# Side-chain edits in a minibinder for lactoylglutathione lyase

This site on a Chloroflexota lactoylglutathione lyase posed a problem of mixed chemistry. Acidic residues and histidines lay beside arginines and hydrophobic patches, so a binder had to cover nonpolar surface while leaving polar groups with partners or access to water.

Target sequence: MPRLDHVAIVVEDLEAALPFFRDLLGLPLDRVADVPEEEVRVAFFPMGGGEIELVQPTTSDSGVARFLARRGPGLHHICVEVEDLEATLRRLQAAGVQLIHEAPLIGRDGTRYAFIHPKSAFGVLVELYERPRVKEPVVPGEG

Starting binder, 65 residues: MKRERRLLTSNGRLTTMERLIDRLWEVHGTGSPDDEAVIREKFNRLMDAIFDEDDVPEIRELLGQ

Predicted structure:
Amino acid sequence: MPRLDHVAIVVEDLEAALPFFRDLLGLPLDRVADVPEEEVRVAFFPMGGGEIELVQPTTSDSGVARFLARRGPGLHHICVEVEDLEATLRRLQAAGVQLIHEAPLIGRDGTRYAFIHPKSAFGVLVELYERPRVKEPVVPGEG
Amino acid sequence: MKRERRLLTSNGRLTTMERLIDRLWEVHGTGSPDDEAVIREKFNRLMDAIFDEDDVPEIRELLGQ
């Protein structure tokens, strides 16, 4: 069965958003990380099987900042783990769903993945990645 | 040349944006000291092409397809 891995919500001001998610919804804040390469700050809220990410742009002239300026705060992307990426993509493509690329991508760790274009997914960028079949992580939390 | 730092989800996987950054490094990284600035610019272009411009040919070029 597919599993939700995470959702990412762009916010204008992370410090202003944290009280809603952490205190009013009672969600467990794991950590906040600065990510200079993406020009964002991210807060992670693990939710049992998946997580919520709050993403604040840290500069005014980046892709994430432009998303915020044009669309306001809101859902940016979701990531779904699937058991069989090829079968999933065949089904999506037969239904006319557009990917943002031609063929499935393969990461340096061997992970197979793909992205559905937001125009085919109600404005949301959707990542699909294939569940690793047999191999466990080397060591939980360390590698 | 590999990235020095990667942002991981609580499940130990790359976030979606980190996976896109990692792909950009794979396709466009040269080992130059300037690579970080180049990859950051390409990531910003990728986000614009996906969300604002619907420029599929540019998306494919950025992702190496």

All structures and changes in binding here were computed rather than measured. Each trial edited the parent sequence, meaning the best design up to that point, and was compared with it.

## Trial 1: R5S and M17L

Binder loop residue R5 had no steady target contact, while M17 in helix 1 lay against target E38, V55 and H77. Predicted affinity for the R5S/M17L variant went up, and both edits were carried forward. S5 remained unengaged, and L17 kept the contacts with E38 and H77. The less flexible leucine may have been easier to order, but neither edit was tested alone.

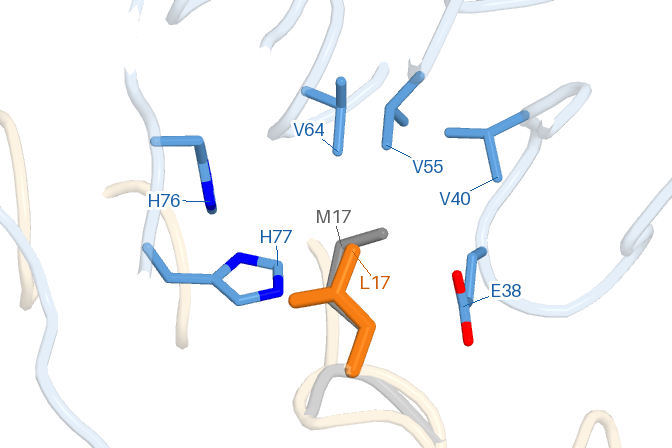
M17L near target E38, V55 and H77, with the old side chain gray, the new one orange and target residues blue. The close-ups each come from a single predicted structure, whose polar contacts are dashed; the text counts only contacts that most of the models share.

## Trial 2: E26P and R40Q

E26 in binder helix 1 touched target R108, and R40 in helix 2 touched target E37 and E39. Relative to the parent sequence, E26P with R40Q made a far poorer predicted binder and was dropped. P26 only grazed R108, while Q40 touched E37 and hydrogen-bonded to the backbone of target P36. Proline may have disturbed the helix, or the acidic patch may have favored a positive neighbor.

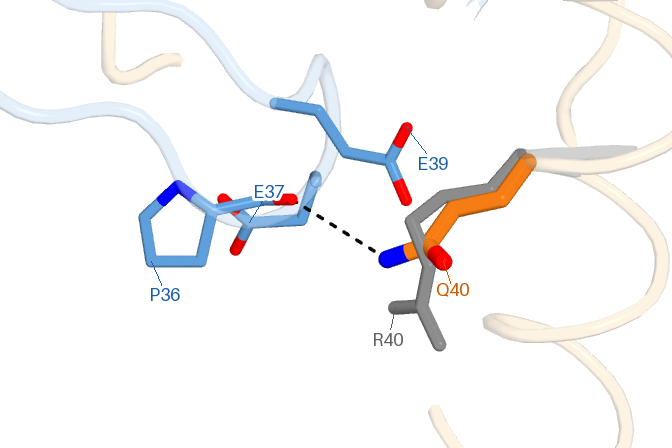
R40Q beside target P36, E37 and E39.

## Trial 3: F51E

F51 in binder helix 2 nestled among target F67, R71, H76, P118 and L125, with a backbone hydrogen bond to R71. For this binder, F51E severely hindered modelled binding and was discarded. The variant could not be placed reliably on the target. A carboxylate probably suited this largely nonpolar pocket much less than a ring did.

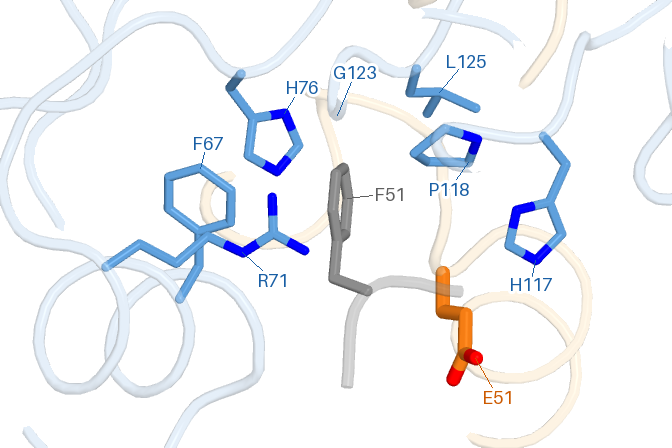
F51E laid onto the parent's pose, among target F67, R71, H76, P118 and L125.

## Trial 4: Q65W

The binder's terminal Q65 rested on target H101, E102, A103 and L105, hydrogen-bonding to the backbone of E102 and A103. Per the model, Q65W probably impaired recognition of the target greatly, and it was not kept. No dependable bound structure emerged. Tryptophan may have been too bulky, and it lacked the amide for those bonds.

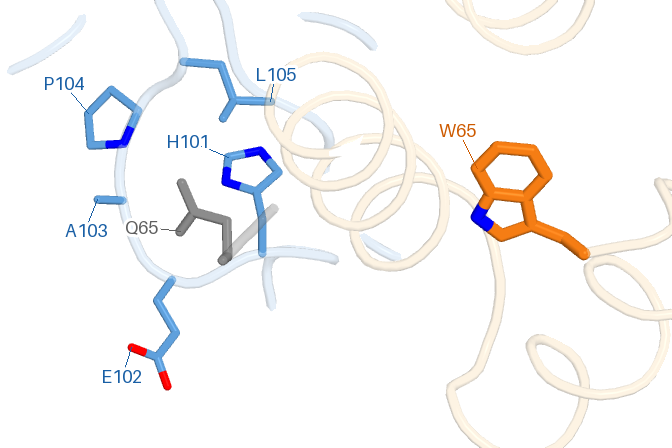
Q65W laid onto the parent's pose, alongside target H101 through L105.

## Trial 5: W25H

W25 in binder helix 1 hydrogen-bonded to target E37. Introduced into the parent sequence, W25H produced essentially no net change in predicted binding and was not adopted. H25 lost that bond and merely brushed target R108, suggesting that the tryptophan's contact contributed little.

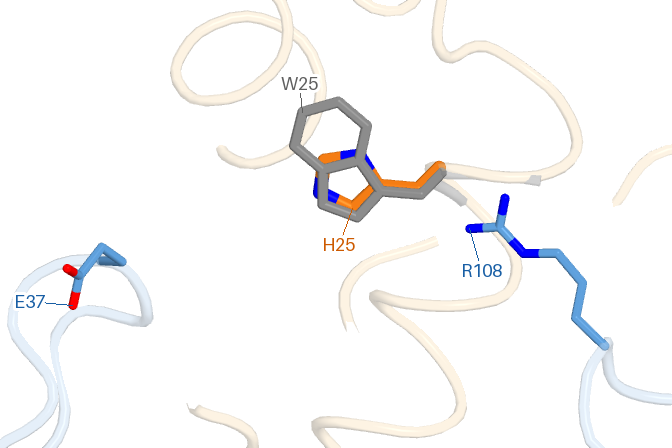
W25H with target E37 and R108.

## Trial 6: L20Y

L20 in binder helix 1 sat against target F115. Predicted affinity for the L20Y variant fell steeply, so leucine stayed. The binder's placement became uncertain, perhaps because a larger, hydroxyl-tipped ring fitted this hydrophobic spot poorly.

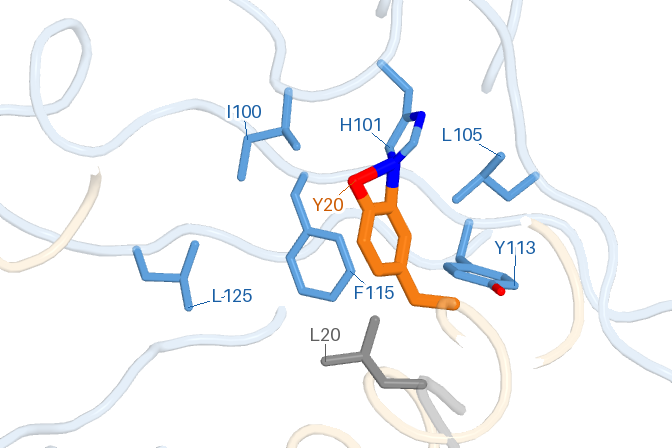
L20Y near target I100, L105, Y113 and F115.

## Trial 7: R19N and M47Q

R19 in binder helix 1 formed salt bridges with target D109 and E127 and lay along T111, Y113 and F115. M47 in helix 2 covered target G63. Together, R19N and M47Q made a much weaker predicted binder than the parent sequence and were dropped. The complex was too uncertain to assign new contacts. Losing the salt bridges was a plausible cost, though inseparable from that of making position 47 polar.

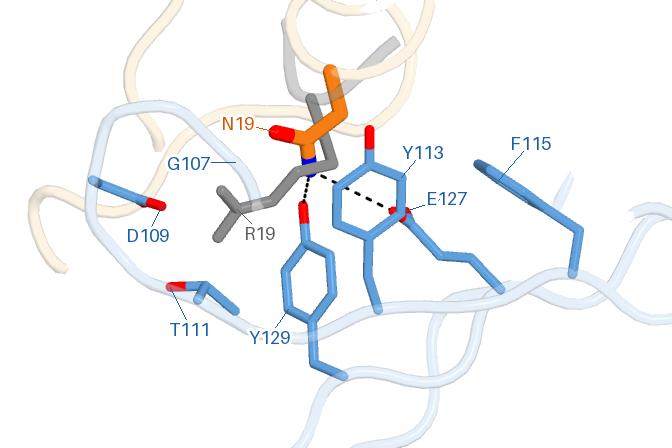
R19N among target D109, T111, Y113, F115 and E127.

## Trial 8: L14P

L14, in the binder loop before helix 1, had no steady target contact. L14P helped predicted binding and joined the parent sequence. P14 only skimmed target H6 and D109, but the loop's other contacts shifted: binder R3 gained a salt bridge to target E38 and binder R6 reached target V35 and E37, while binder L7 and T9 lost some packing. Proline restricts the backbone, so the benefit may have come from shaping the loop.

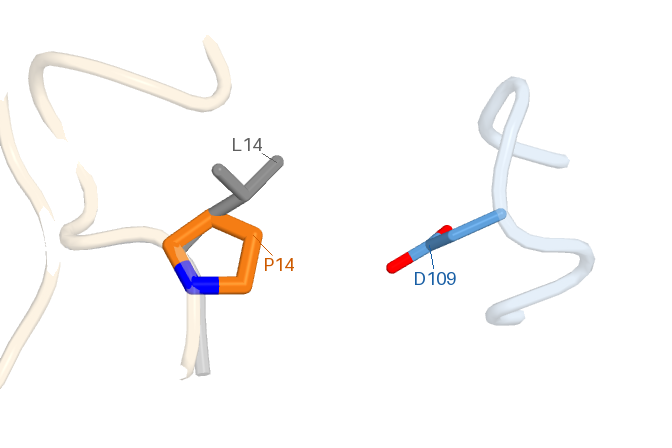
L14P near target D109.

## Trial 9: R3M and D54L

In the binder's loops, R3 formed a salt bridge with target E38, while D54 formed one with target K119 and hydrogen-bonded to H117. Per the model, R3M with D54L probably left recognition intact, and the parent sequence was retained. M3 touched target E37, and L54 leaned on H117. Either new packing offset the lost polar contacts, or those contacts were worth little.

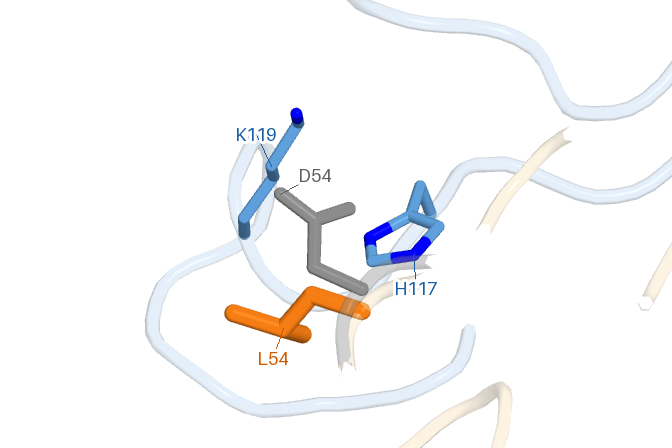
D54L beside target H117 and K119.

## Trial 10: D48S

D48 in binder helix 2 formed salt bridges with target R66 and R70. Introduced into the parent sequence, D48S produced a loss in computed binding and was set aside. S48 scarcely reached R66. A short, neutral side chain apparently could not replace a negative charge beside these arginines.

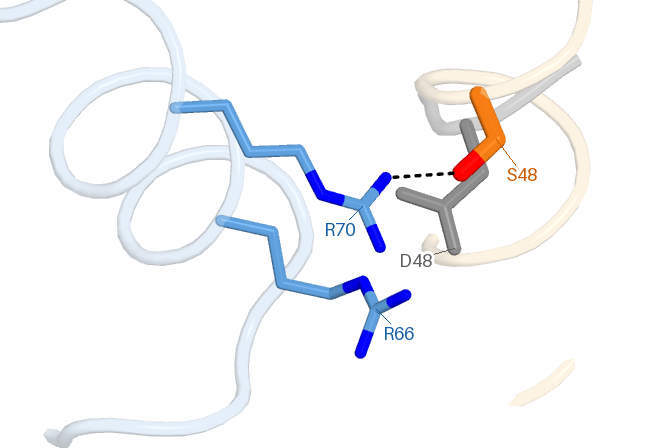
D48S with target R66 and R70.

## Trial 11: V56M

V56 in binder helix 3 made only glancing contact with target I100 and H117. Predicted affinity for the V56M variant rose, and the edit was carried forward. M56 settled against target Q98 and I100, and binder R23 gained contact with target L105. Methionine's length probably let it cover surface that valine could hardly reach.

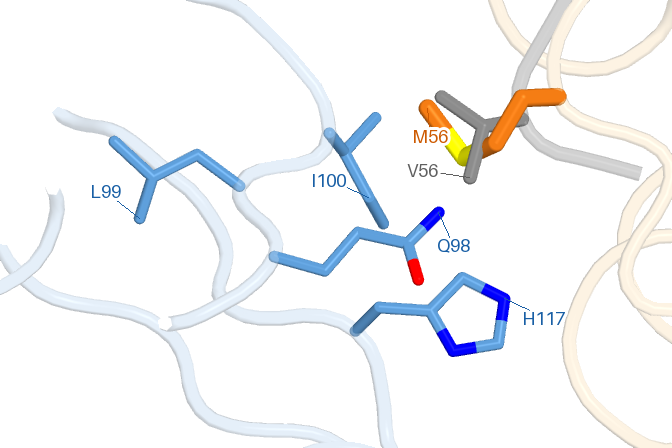
V56M near target Q98, L99, I100 and H117.

## Trial 12: F51I

Binder F51 still occupied the pocket lined by target F67, R71, H76, P118 and L125. Relative to the parent sequence, F51I made a far poorer binder in the prediction and was rejected. I51 touched target R66, F67 and R70, losing the rest of the pocket. Hydrophobicity alone therefore seemed insufficient without the ring's reach and flat shape.

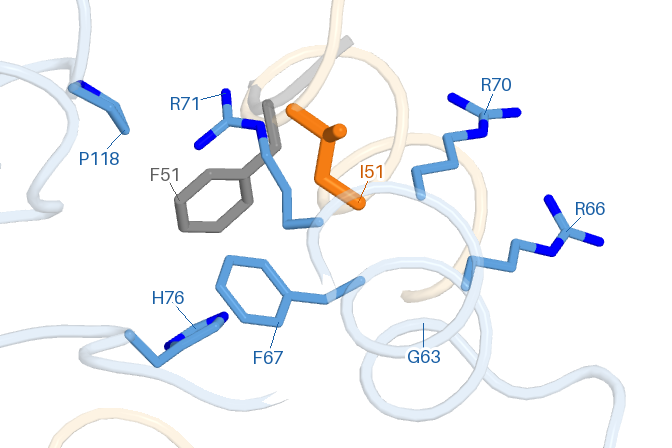
F51I among target R66, F67, R70, H76 and P118.

## Trial 13: F51D

F51D replaced the same binder ring, lying between target F67 and P118, with a short acid. It strongly hindered predicted binding, and phenylalanine stayed. D51 touched F67 and hydrogen-bonded to target H76. That bond apparently could not repay the lost packing, consistent with all three replacements lacking the aromatic ring.

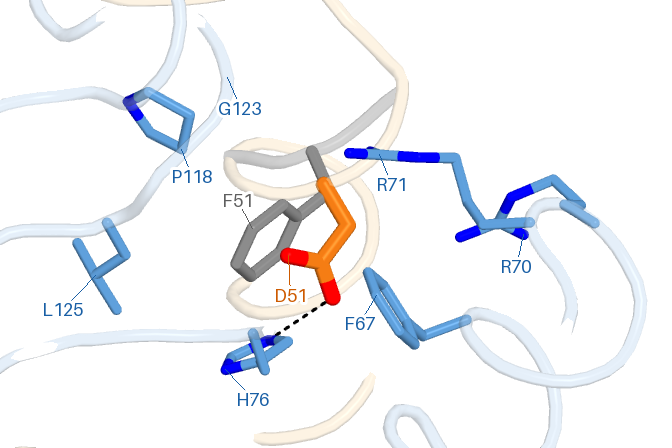
F51D among target F67, R71, H76, P118 and L125.

## Trial 14: E4A and L7F

In the binder's opening loop, E4 had no steady target partner, while L7 touched target V35, E38 and V40. Per the model, E4A with L7F probably impaired recognition, and neither was kept. A4 stayed unengaged, F7 lay on target V35, V42 and F44, and binder R6 and R13 lost salt bridges as other contacts formed. The loop may have rearranged unfavorably, through either edit.

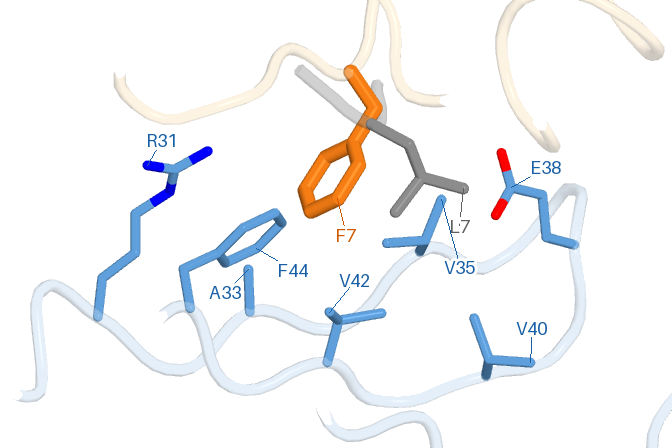
L7F near target V35, E38, V40, V42 and F44.

## Trial 15: T9Y

Binder loop residue T9 lightly touched target D5, H6, R31, F44, E51 and E53. In the parent sequence, T9Y produced a large loss in predicted binding and was discarded. Yet Y9 pressed against H6, F44, E51 and E53, hydrogen-bonding to H6 and E53. These contacts did not explain the result. Possible costs included shielding acids from water and binder L7's separation from target E38 and V40.

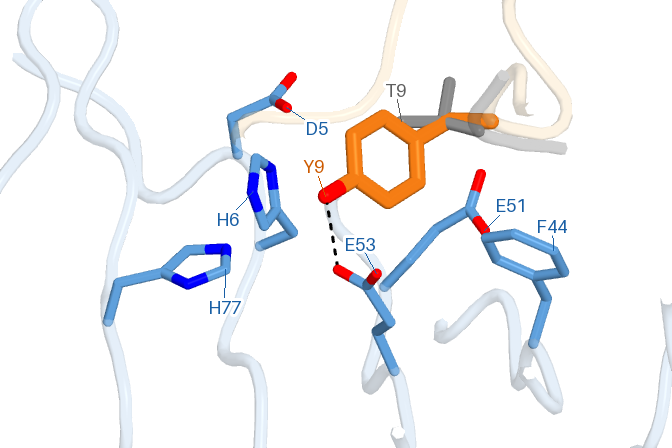
T9Y among target H6, F44, E51 and E53.

## Trial 16: K2E and M47S

Binder loop residue K2 grazed target R108, and M47 in helix 2 covered target G63. Predicted affinity for the K2E/M47S variant dropped sharply, and both edits were left behind. E2 had no steady contact, S47 still touched G63, and binder R6 lost its salt bridge to target E38. As in trial 7, a polar residue may have replaced methionine poorly, but a second edit again obscured the cause.

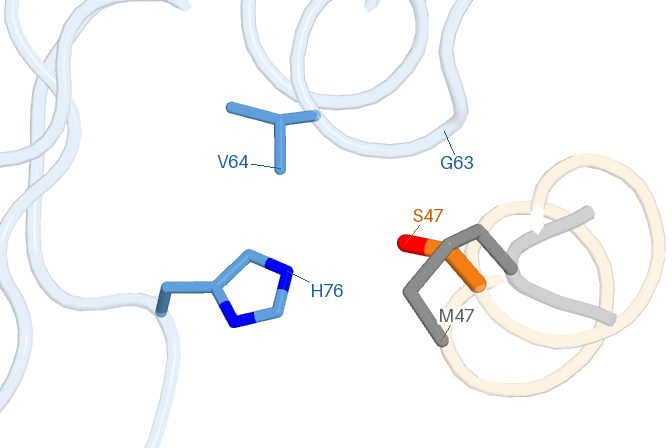
M47S near target G63, V64 and H76.

## Trial 17: L20Q and I50S

Binder L20 touched target F115, while I50 in helix 2 lay against target I100 and P118, with a backbone hydrogen bond to H117. L20Q with I50S made a poorer predicted binder than the parent sequence and was not kept. Q20 still met F115, but S50 retained only P118. Reduced hydrophobic packing at either position could have accounted for the loss.

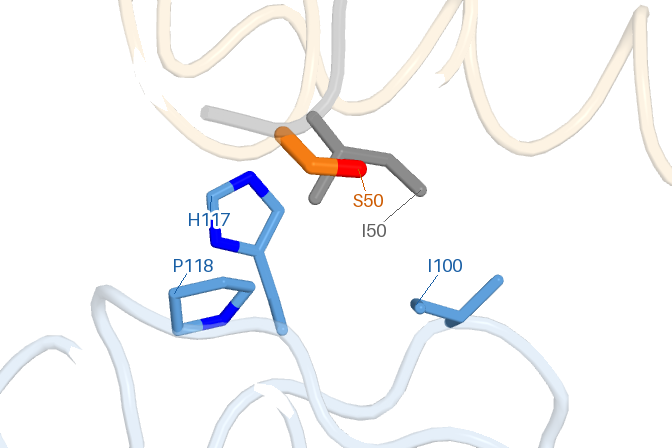
I50S beside target I100, H117 and P118.

## The design with R5S, L14P, M17L and V56M

The best design overall came from trial 11. It ranked far above the start in predicted binding, and its interface was modelled with confidence.

Final sequence: MKRESRLLTSNGRPTTLERLIDRLWEVHGTGSPDDEAVIREKFNRLMDAIFDEDDMPEIRELLGQ

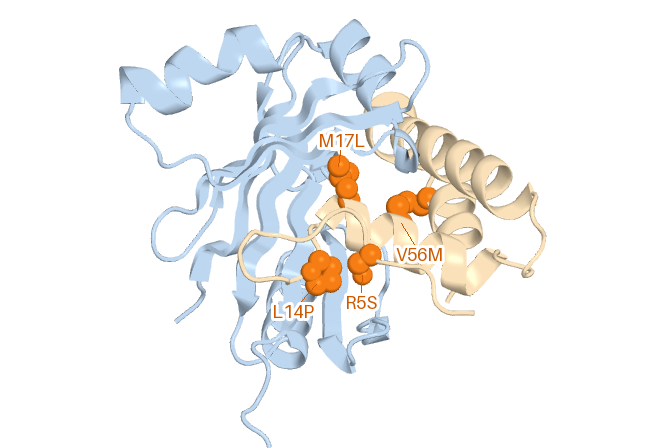
The whole final complex, with the target pale blue, the binder pale orange and side chains differing from the start as orange spheres.

## What this target wanted from a binder

The predictions most clearly favored phenylalanine at binder position 51, in the pocket around target F67 and P118, over isoleucine or an acid. They also favored aspartate at 48 facing target R66 and R70, leucine at 20 against target F115, a long hydrophobic side chain at 56 reaching target I100, and proline at 14 in the loop. Paired edits gave less certain support for leucine at 17, arginine at 19 near target D109 and E127, and nonpolar residues at 47 and 50.

The predictions tolerated W25H and the R3M/D54L pair. They disfavored bulky aromatic replacements at binder positions 9, 20 and 65, and possibly proline within helix 1. Overall, they favored side chains matched to the local shape and charge over those that simply added contacts.